The starting design is a 115-residue nanobody set against a mostly helical face of a DMP19 family protein from Flavobacteriales. Every structure and binding effect described here is a computer prediction, not a measurement.

Target sequence: MTIELVHELFTAIAEANTNPFRILDGQNILKGNPVAKNIFVSVNGDGLIKNGGFDTYLYEIKSGKITNTHVKQAFEEIGFTSGLEILNKARRSANLNALDMAYYQLDEEFEQLLTDYLQQHWDTPEFIAYCDSISFKRDQ

Starting nanobody: QVQLQESGGGLVQAGGSLRLSCAVSGIKPSRGNMYWYRQAPGKQRELVAIIKFPGFTEYADSAKGRFTISRDNTKNTVYLQMDNLKPEDTAVYYCNAVYKKRDYWGQGTQVTVSS

Predicted structure:
């Protein structure tokens, strides 16, 4: 299981749900297969933080259907407690740059947790059925 | 090592079209904010278009309705489709990535629009 495969899955989930950011159909992602939801929401949240820091994350998450609560829940489900602790501090901190720098050190942990989480669910019937429903090829 | 390499510039007549490409390595472009800037001779570098993670786009007023930024995640490439080109679009076009609050720039590609 590789992080590249996780990003391929993320892309397939996004494409199947159209307009993956401004008008994400939160009903399709947030109410669908829970593994796909946790992957999609975790990659989204991490990407927003890693691109522009918590300032950007907090601004962007207010305008989308994926909320800060969704990201916290997804981080909890994949076991990303280090990232979750920093995320919780960012909501009440005046020093977001220090939290950005701390979060930027977590790449390997986040990627390992994502790949482990996907591996744990890879062969479950519900996940296989979901992959088929979005035409995602699991063995290529 | 993050590297950006632009291509697709050239000479085109007014009213024509060009597609610029930015090949990205060292980060996944689907995970970064990607920008196109341009700089005409004697002018400051100006923003043209943004594609923000995970797909949100924004455009300068001068580009709205004529230019489209897009991303192909399977090729790790960002594009700028430029339609209805005007002589005032003549500039060096730069691809820019922002990741972990660091800026990464390509070398630029020349676009020349003749009247």
């Amino acid at each position: 299981m590789t992080i590249e495969l996780v990003h391929e899955l993320f892309t397939a989930i996004a494409e199947a749900n159209t307009n993956p950011f401004r008008i994400l159909d939160g009903q399709n992602i947030l109410k669908g297969n829970p593994v796909a939801k946790n992957i999609f929401v975790s990659v989204n949240g991490d990407g927003l933080i890693k691109n522009g820091g918590f300032d950007t994350y907090l601004y962007e998450i207010k305008s989308g259907k994926i909320t800060n609560t969704h990201v916290k829940q997804a981080f909890e489900e994949i076991g990303f407690t280090s990232g979750l602790e920093i995320l919780n501090k960012a909501r009440r901190s005046a020093n977001l740059n220090a939290l950005d720098m701390a979060y930027y050190q977590l790449d390997e942990e986040f990627e390992q947790l994502l790949t482990d989480y996907l591996q744990q669910h890879w062969d479950t019937p519900e996940f296989i059925a979901y992959c088929d429903s979005i035409s995602f090829k699991r063995d290529q | 090592q993050v590297q950006l390499q632009e291509s697709g510039g050239g000479l085109v007549q007014a009213g024509g079209s060009l597609r610029l490409s930015c090949a990205v390595s060292g980060i996944k472009p689907s995970r970064g904010n990607m920008y196109w800037y341009r700089q005409a001779p004697g002018k400051q570098r100006e923003l043209v278009a943004i594609i923000k993670f995970p797909g949100f786009t924004e455009y300068a007023d001068s580009a709205k309705g004529r230019f489209t930024i897009s991303r192909d995640n399977t090729k790790n490439t960002v594009y700028l489709q430029m339609d209805n080109l005007k002589p005032e679009d003549t500039a060096v076009y730069y691809c820019n990535a922002v990741y972990k609050k660091r800026d990464y720039w390509g070398q630029g590609t020349q676009v020349t629009v003749s009247s």

Residues are numbered sequentially along each chain, not by an antibody convention. All three binder loops reach the target. In CDR1, R31 lies against and hydrogen bonds to target H7 and forms a salt bridge with target D46, though it also sits near the like charge of target K50. Its neighbor N33 rests on target N51. In CDR2, F53 lies across target F10, V43, N44 and G47, and P54 also touches F10.

In CDR3, Y99 leans on target K50. Binder K100 makes a backbone-to-backbone hydrogen bond with K50, packs against K50 and Y104, hydrogen bonds to the Y104 backbone and pairs with D107. Binder K101 touches target G52 and Y104, hydrogen bonds to N97 and pairs with D100. Each mutant is compared with the parent sequence, meaning the best design up to that point.

If G55L in CDR2 is tested, it should come out ahead of the parent sequence. Glycine makes no lasting contact here, whereas leucine lies against A14 and E15 on a target helix. The alanine methyl and the carbon stem of the glutamate offer a small nonpolar surface, and covering it is a plausible source of the gain. Elsewhere, binder N33 adds a backbone hydrogen bond to target N51, and R31 is no longer close to target K50. G55L is carried forward.

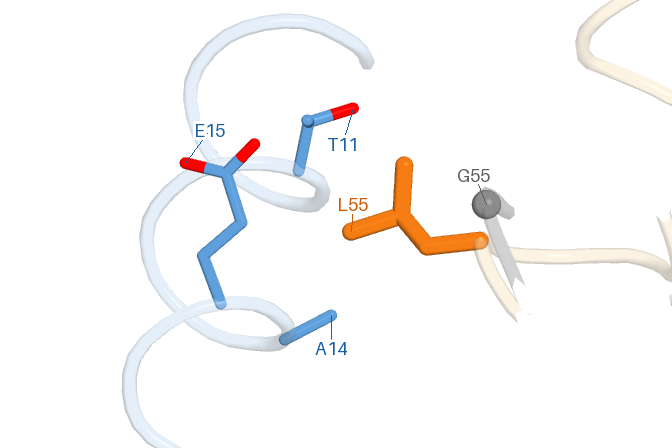
G55L near target T11, A14 and E15, with the old binder laid onto the new pose, the old side chain in gray, the new one in orange and target residues in blue. These views use one predicted model apiece and draw its polar contacts as dashes; only those that persist from model to model count as bonds in the text.

Assessed next is L55M, and the binder is predicted to perform like the parent sequence. Methionine keeps the contacts with target A14 and E15 and extends to T18. The longer reach brings no clear benefit, perhaps because a flexible side chain pays for being held in place. Leucine stays.

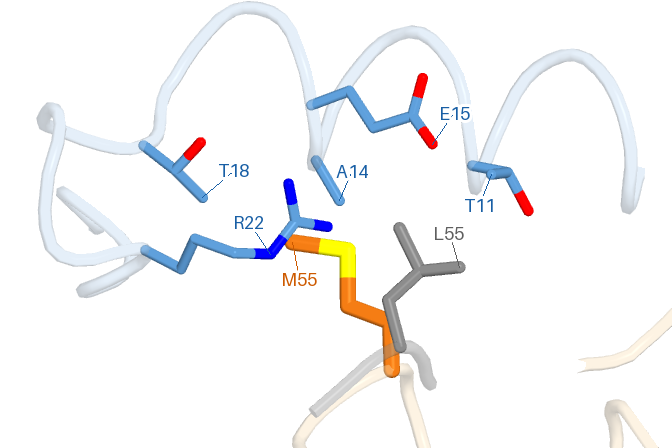
L55M with target T11, A14, E15, T18 and R22.

The predicted binding outcome for F56Y, set against the parent sequence, is a wash. This CDR2 phenylalanine only grazes target P20, and tyrosine finds no consistent partner. A hydroxyl added at the fringe of the interface seems to have little to do, and F56 is retained.

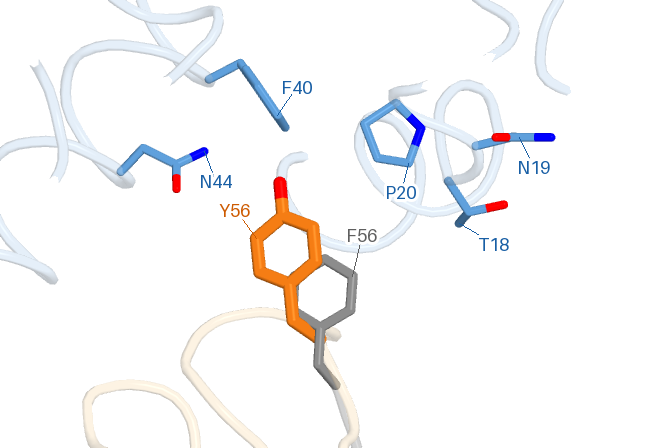
F56Y with target T18, N19, P20, F40 and N44.

For the L55I mutant, computed binding to the target is on a par with the parent sequence. Isoleucine covers target A14 and E15 just as leucine does. The patch appears to accept nonpolar side chains without much regard for their branching, and the parent is unchanged.

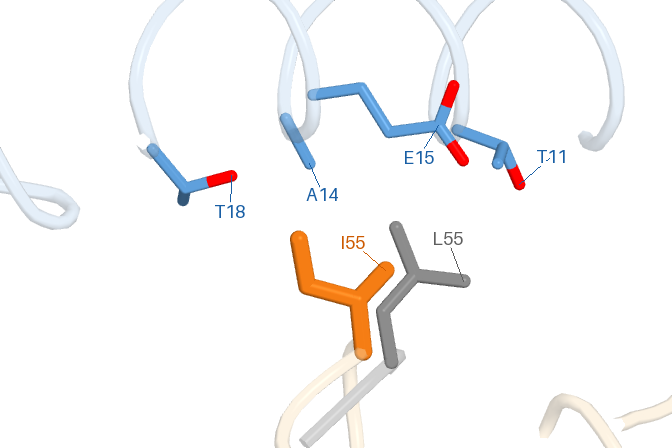
L55I with target T11, A14, E15 and T18.

The binder bearing K100W in CDR3 is predicted to underperform the parent sequence. Lysine here bonds to the backbones of target K50 and Y104, rests on Y104 and forms a salt bridge with D107. With tryptophan the complex cannot be placed reliably, so there are no new contacts to read. Lost charge and added bulk are both reasonable suspects, and the substitution is dropped.

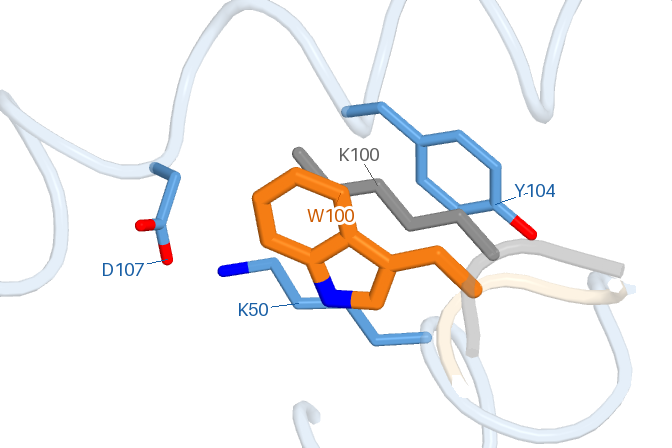
K100W with target K50, Y104 and D107.

If L55E is tested, it should come out behind the parent sequence. This mutant also lacks a dependable pose, so the explanation rests on chemistry. Glutamate would replace leucine's nonpolar contact with target A14 and E15 by a negative charge beside E15, which probably repels it. Leucine is kept.

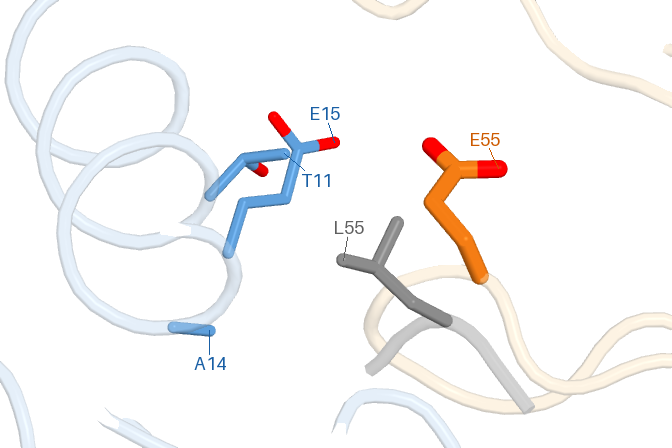
L55E with target T11, A14 and E15.

With F56N, the modelled binder performs like the parent sequence. The faint contact with target P20 gives way to asparagine resting on target F21. Since both tyrosine and a small amide can stand in for phenylalanine, position 56 seems to contribute little. The substitution is not adopted.

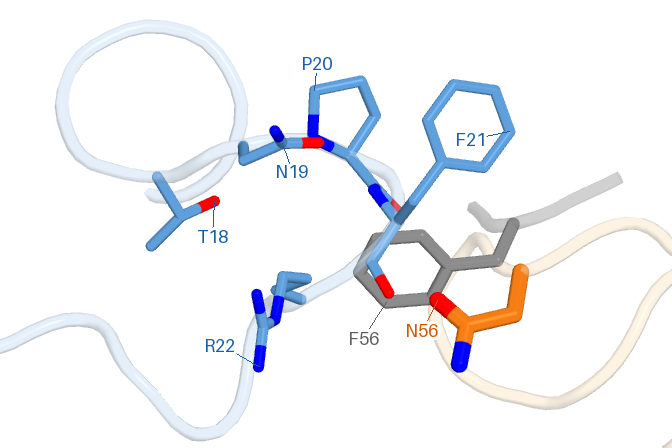
F56N with target T18, N19, P20, F21 and R22.

The expected outcome for Y99Q in CDR3, relative to the parent sequence, is no real change in binding. Tyrosine lies against target K50, while glutamine only brushes it, and binder K100 loses its hydrogen bond to the target Y104 backbone. This parent evidently tolerates both losses, so a ring at position 99 is not essential to it. Y99 remains.

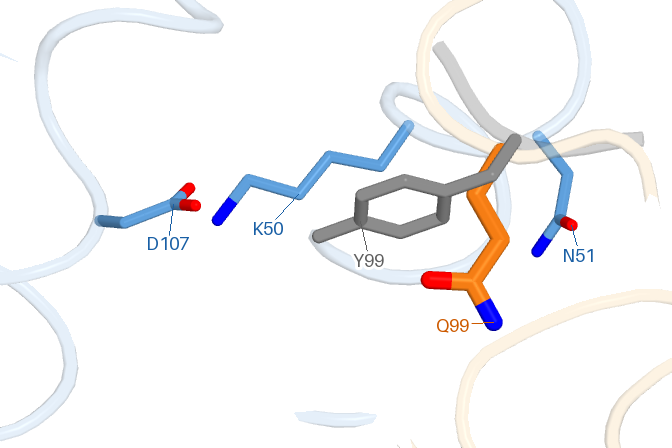
Y99Q with target K50, N51 and D107.

For the P54N mutant, predicted binding shows a gain over the parent sequence. Asparagine preserves this CDR2 position's contact with target F10 and adds a hydrogen bond to target N44, which proline cannot offer. Binder R31 also picks up a salt bridge with target E4, while F53 slips off target F10 and V43. The new hydrogen bond is a likely contributor, though removing proline may also let the loop settle differently. P54N joins G55L in the parent.

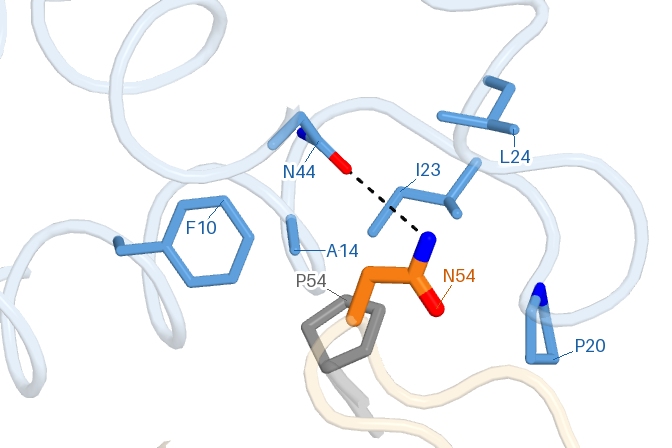
P54N with target F10, A14, P20, I23, L24 and N44.

The binder bearing G32L in CDR1 is predicted to outperform the parent sequence by a wide margin. Both glycine and leucine make only glancing contact with target N51, so direct contact does not explain the gain. The changes lie elsewhere: binder K52 forms a salt bridge with target E60, F53 returns to F10, and L55 packs against E15 again. Meanwhile, binder K100 and K101 lose their hydrogen bonds to the target Y104 backbone and N97, respectively. Leucine may restrict or support the loop in a way that seats CDR2 better, but that is an inference. G32L is carried forward.

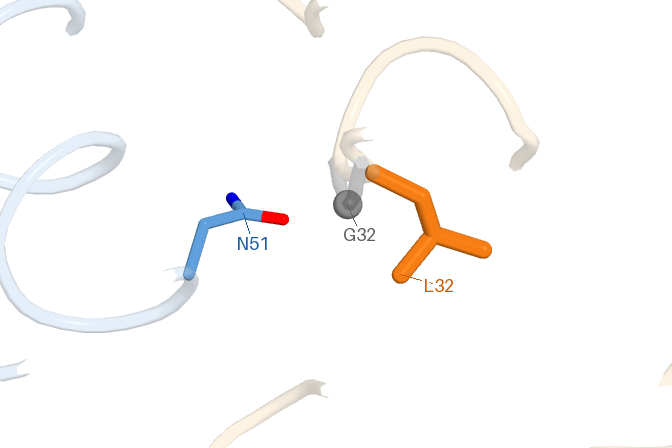
G32L with target N51.

If Y99V is tested, it should come out far behind the parent sequence. In this parent, tyrosine rests on both target K50 and N51, and valine holds on to neither. Binder K100 also loses its backbone hydrogen bond and packing with K50, a loss that the return of the K101 bond to target N97 does not offset. The short, branched side chain may unsettle the adjoining CDR3 backbone, a disruption not seen with glutamine in the earlier parent. Tyrosine stays.

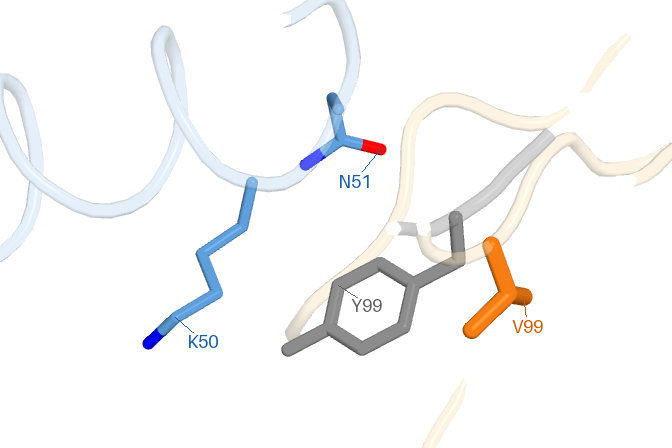
Y99V with target K50 and N51.

Assessed in the current background, L55I is expected to perform like the parent sequence. Isoleucine again covers target A14 and E15. Binder K101 regains its bond to target N97, while the K52 salt bridge to target E60 and the N54 hydrogen bond to target N44 disappear. Those polar links can apparently be traded without much net cost, which argues against crediting either alone for earlier gains. Leucine is retained.

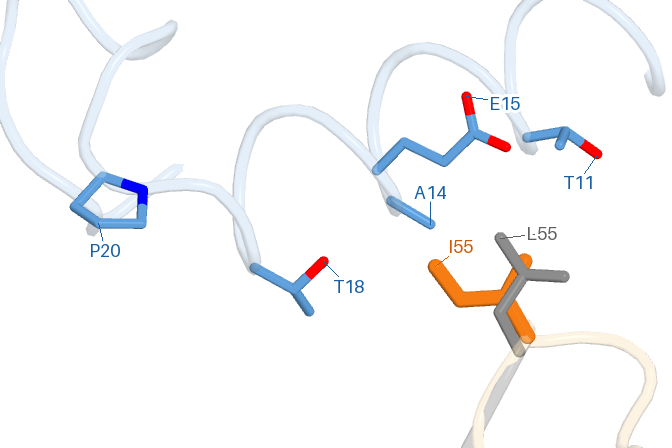
L55I with target T11, A14, E15, T18 and P20.

The predicted binding outcome for Y99R, compared with the parent sequence, is a large loss. Where tyrosine touches target K50 and N51, arginine keeps only K50 and brings a positive charge up against it. Binder K101 also comes away from target M101 and Y104. Repulsion probably disturbs the way CDR3 sits, and the substitution is set aside.

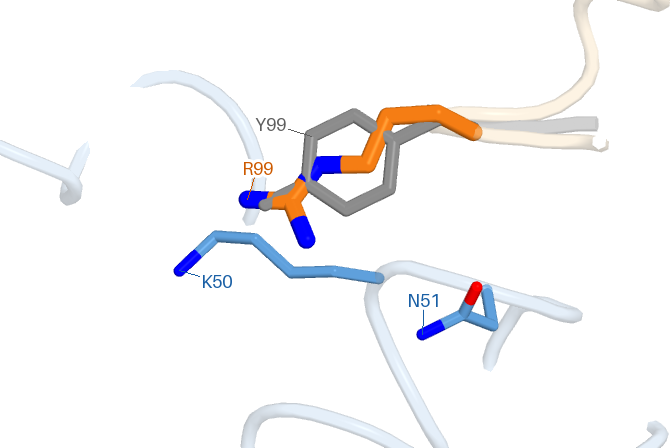
Y99R with target K50 and N51.

For the Y99W mutant, computed binding is level with the parent sequence. Tryptophan reproduces the contacts with target K50 and N51, suggesting that a broad, neutral ring suits this surface and that the tyrosine hydroxyl is dispensable. Binder K101 bonds to target N97, but R31 moves near the like charge of target K50. With no net advantage, Y99 stays.

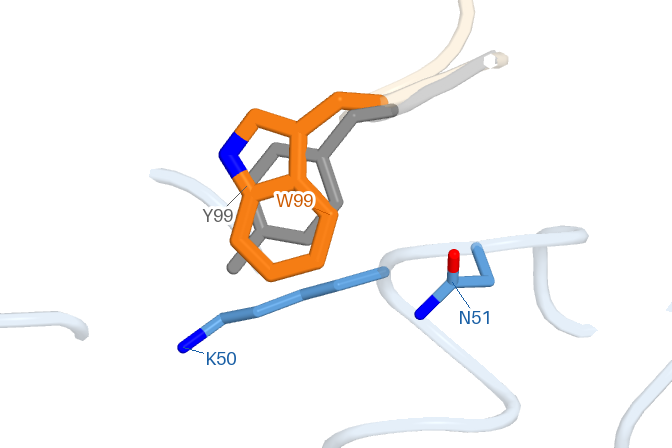
Y99W with target K50 and N51.

The binder bearing F53Y in CDR2 is predicted to underperform the parent sequence. Tyrosine keeps phenylalanine's packing against target F10, N44, G47 and L48, and adds hydrogen bonds to N44 and to the backbones of N44 and L48. Binder K101 also regains target N97. However, the neighboring residues give way: K52 loses target E60, N54 loses its bond to N44, and L55 leaves A14. Accommodating the hydroxyl seems to shift CDR2, and burying it may cost more than its bonds repay. Phenylalanine is kept.

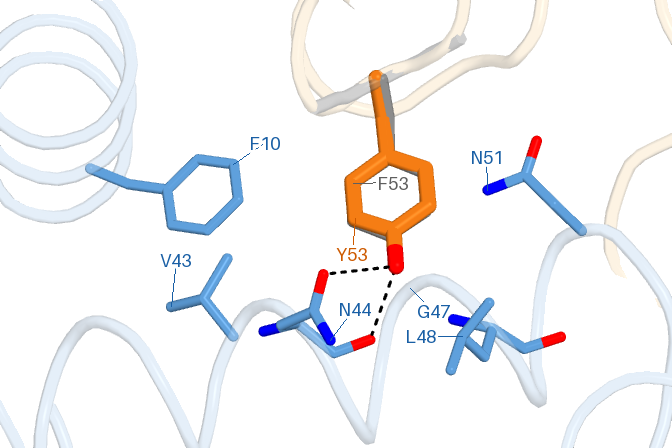
F53Y with target F10, V43, N44, G47, L48 and N51.

If K100Y is tested, it should come out far behind the parent sequence. Tyrosine retains the backbone hydrogen bond with target K50 and the packing against K50 and Y104, but cannot form the salt bridge with D107. Binder K101 shifts too, gaining target G52 and N97 and losing M101. With so much else preserved, the missing charge pair is the likeliest cause, which also fits the tryptophan result. Lysine stays.

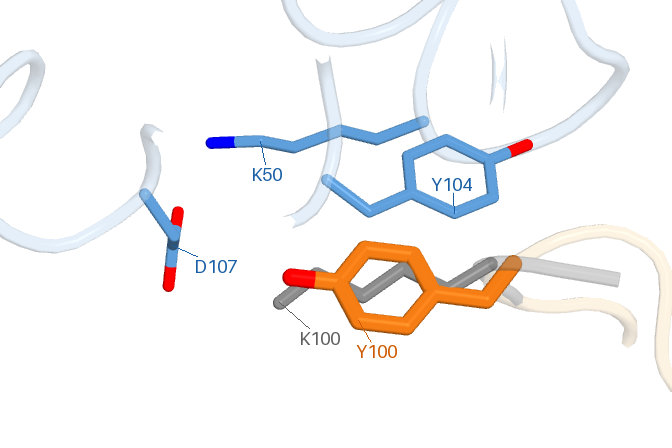
K100Y with target K50, Y104 and D107.

The best design overall carries G32L, P54N and G55L. It is predicted to bind far better than the starting design, and its interface is modelled with confidence.

Final nanobody: QVQLQESGGGLVQAGGSLRLSCAVSGIKPSRLNMYWYRQAPGKQRELVAIIKFNLFTEYADSAKGRFTISRDNTKNTVYLQMDNLKPEDTAVYYCNAVYKKRDYWGQGTQVTVSS

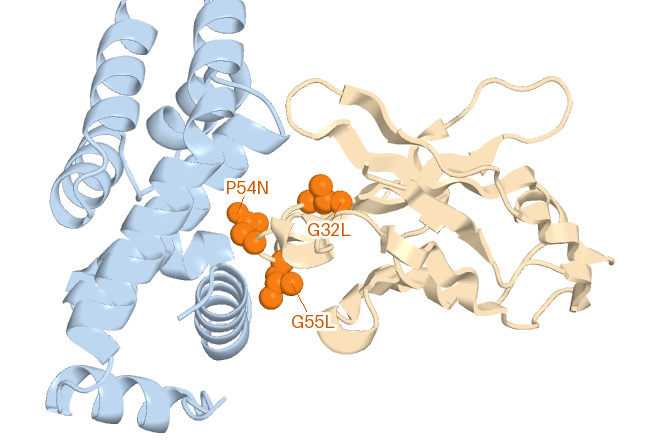
The whole final complex, with the target in pale blue, the binder in pale orange and the side chains that differ from the start as orange spheres.

Against this target, the predictions favor a largely nonpolar CDR2 contact together with a positively charged CDR3. Binder position 53 does better with phenylalanine than tyrosine against target F10, N44, G47 and L48. Position 54 favors asparagine over proline beside target F10 and N44. Position 55 suits leucine, isoleucine or methionine over target A14 and E15, while position 56 is permissive. In CDR3, tyrosine or tryptophan at 99 covers target K50 and N51, and lysine at 100 bonds to the K50 backbone and pairs with target D107.

In CDR1, leucine at 32 is strongly favored over glycine, apparently through an indirect effect. The final model also has binder R31 on target H7, N51 and E111, N33 on N51, K52 paired with E60, and K101 paired with D100 beside M101 and Y104, though none of these binder positions is varied here. The predictions argue against an acid at 55, an added hydroxyl at 53, valine or arginine at 99, and an aromatic ring in place of the lysine at 100.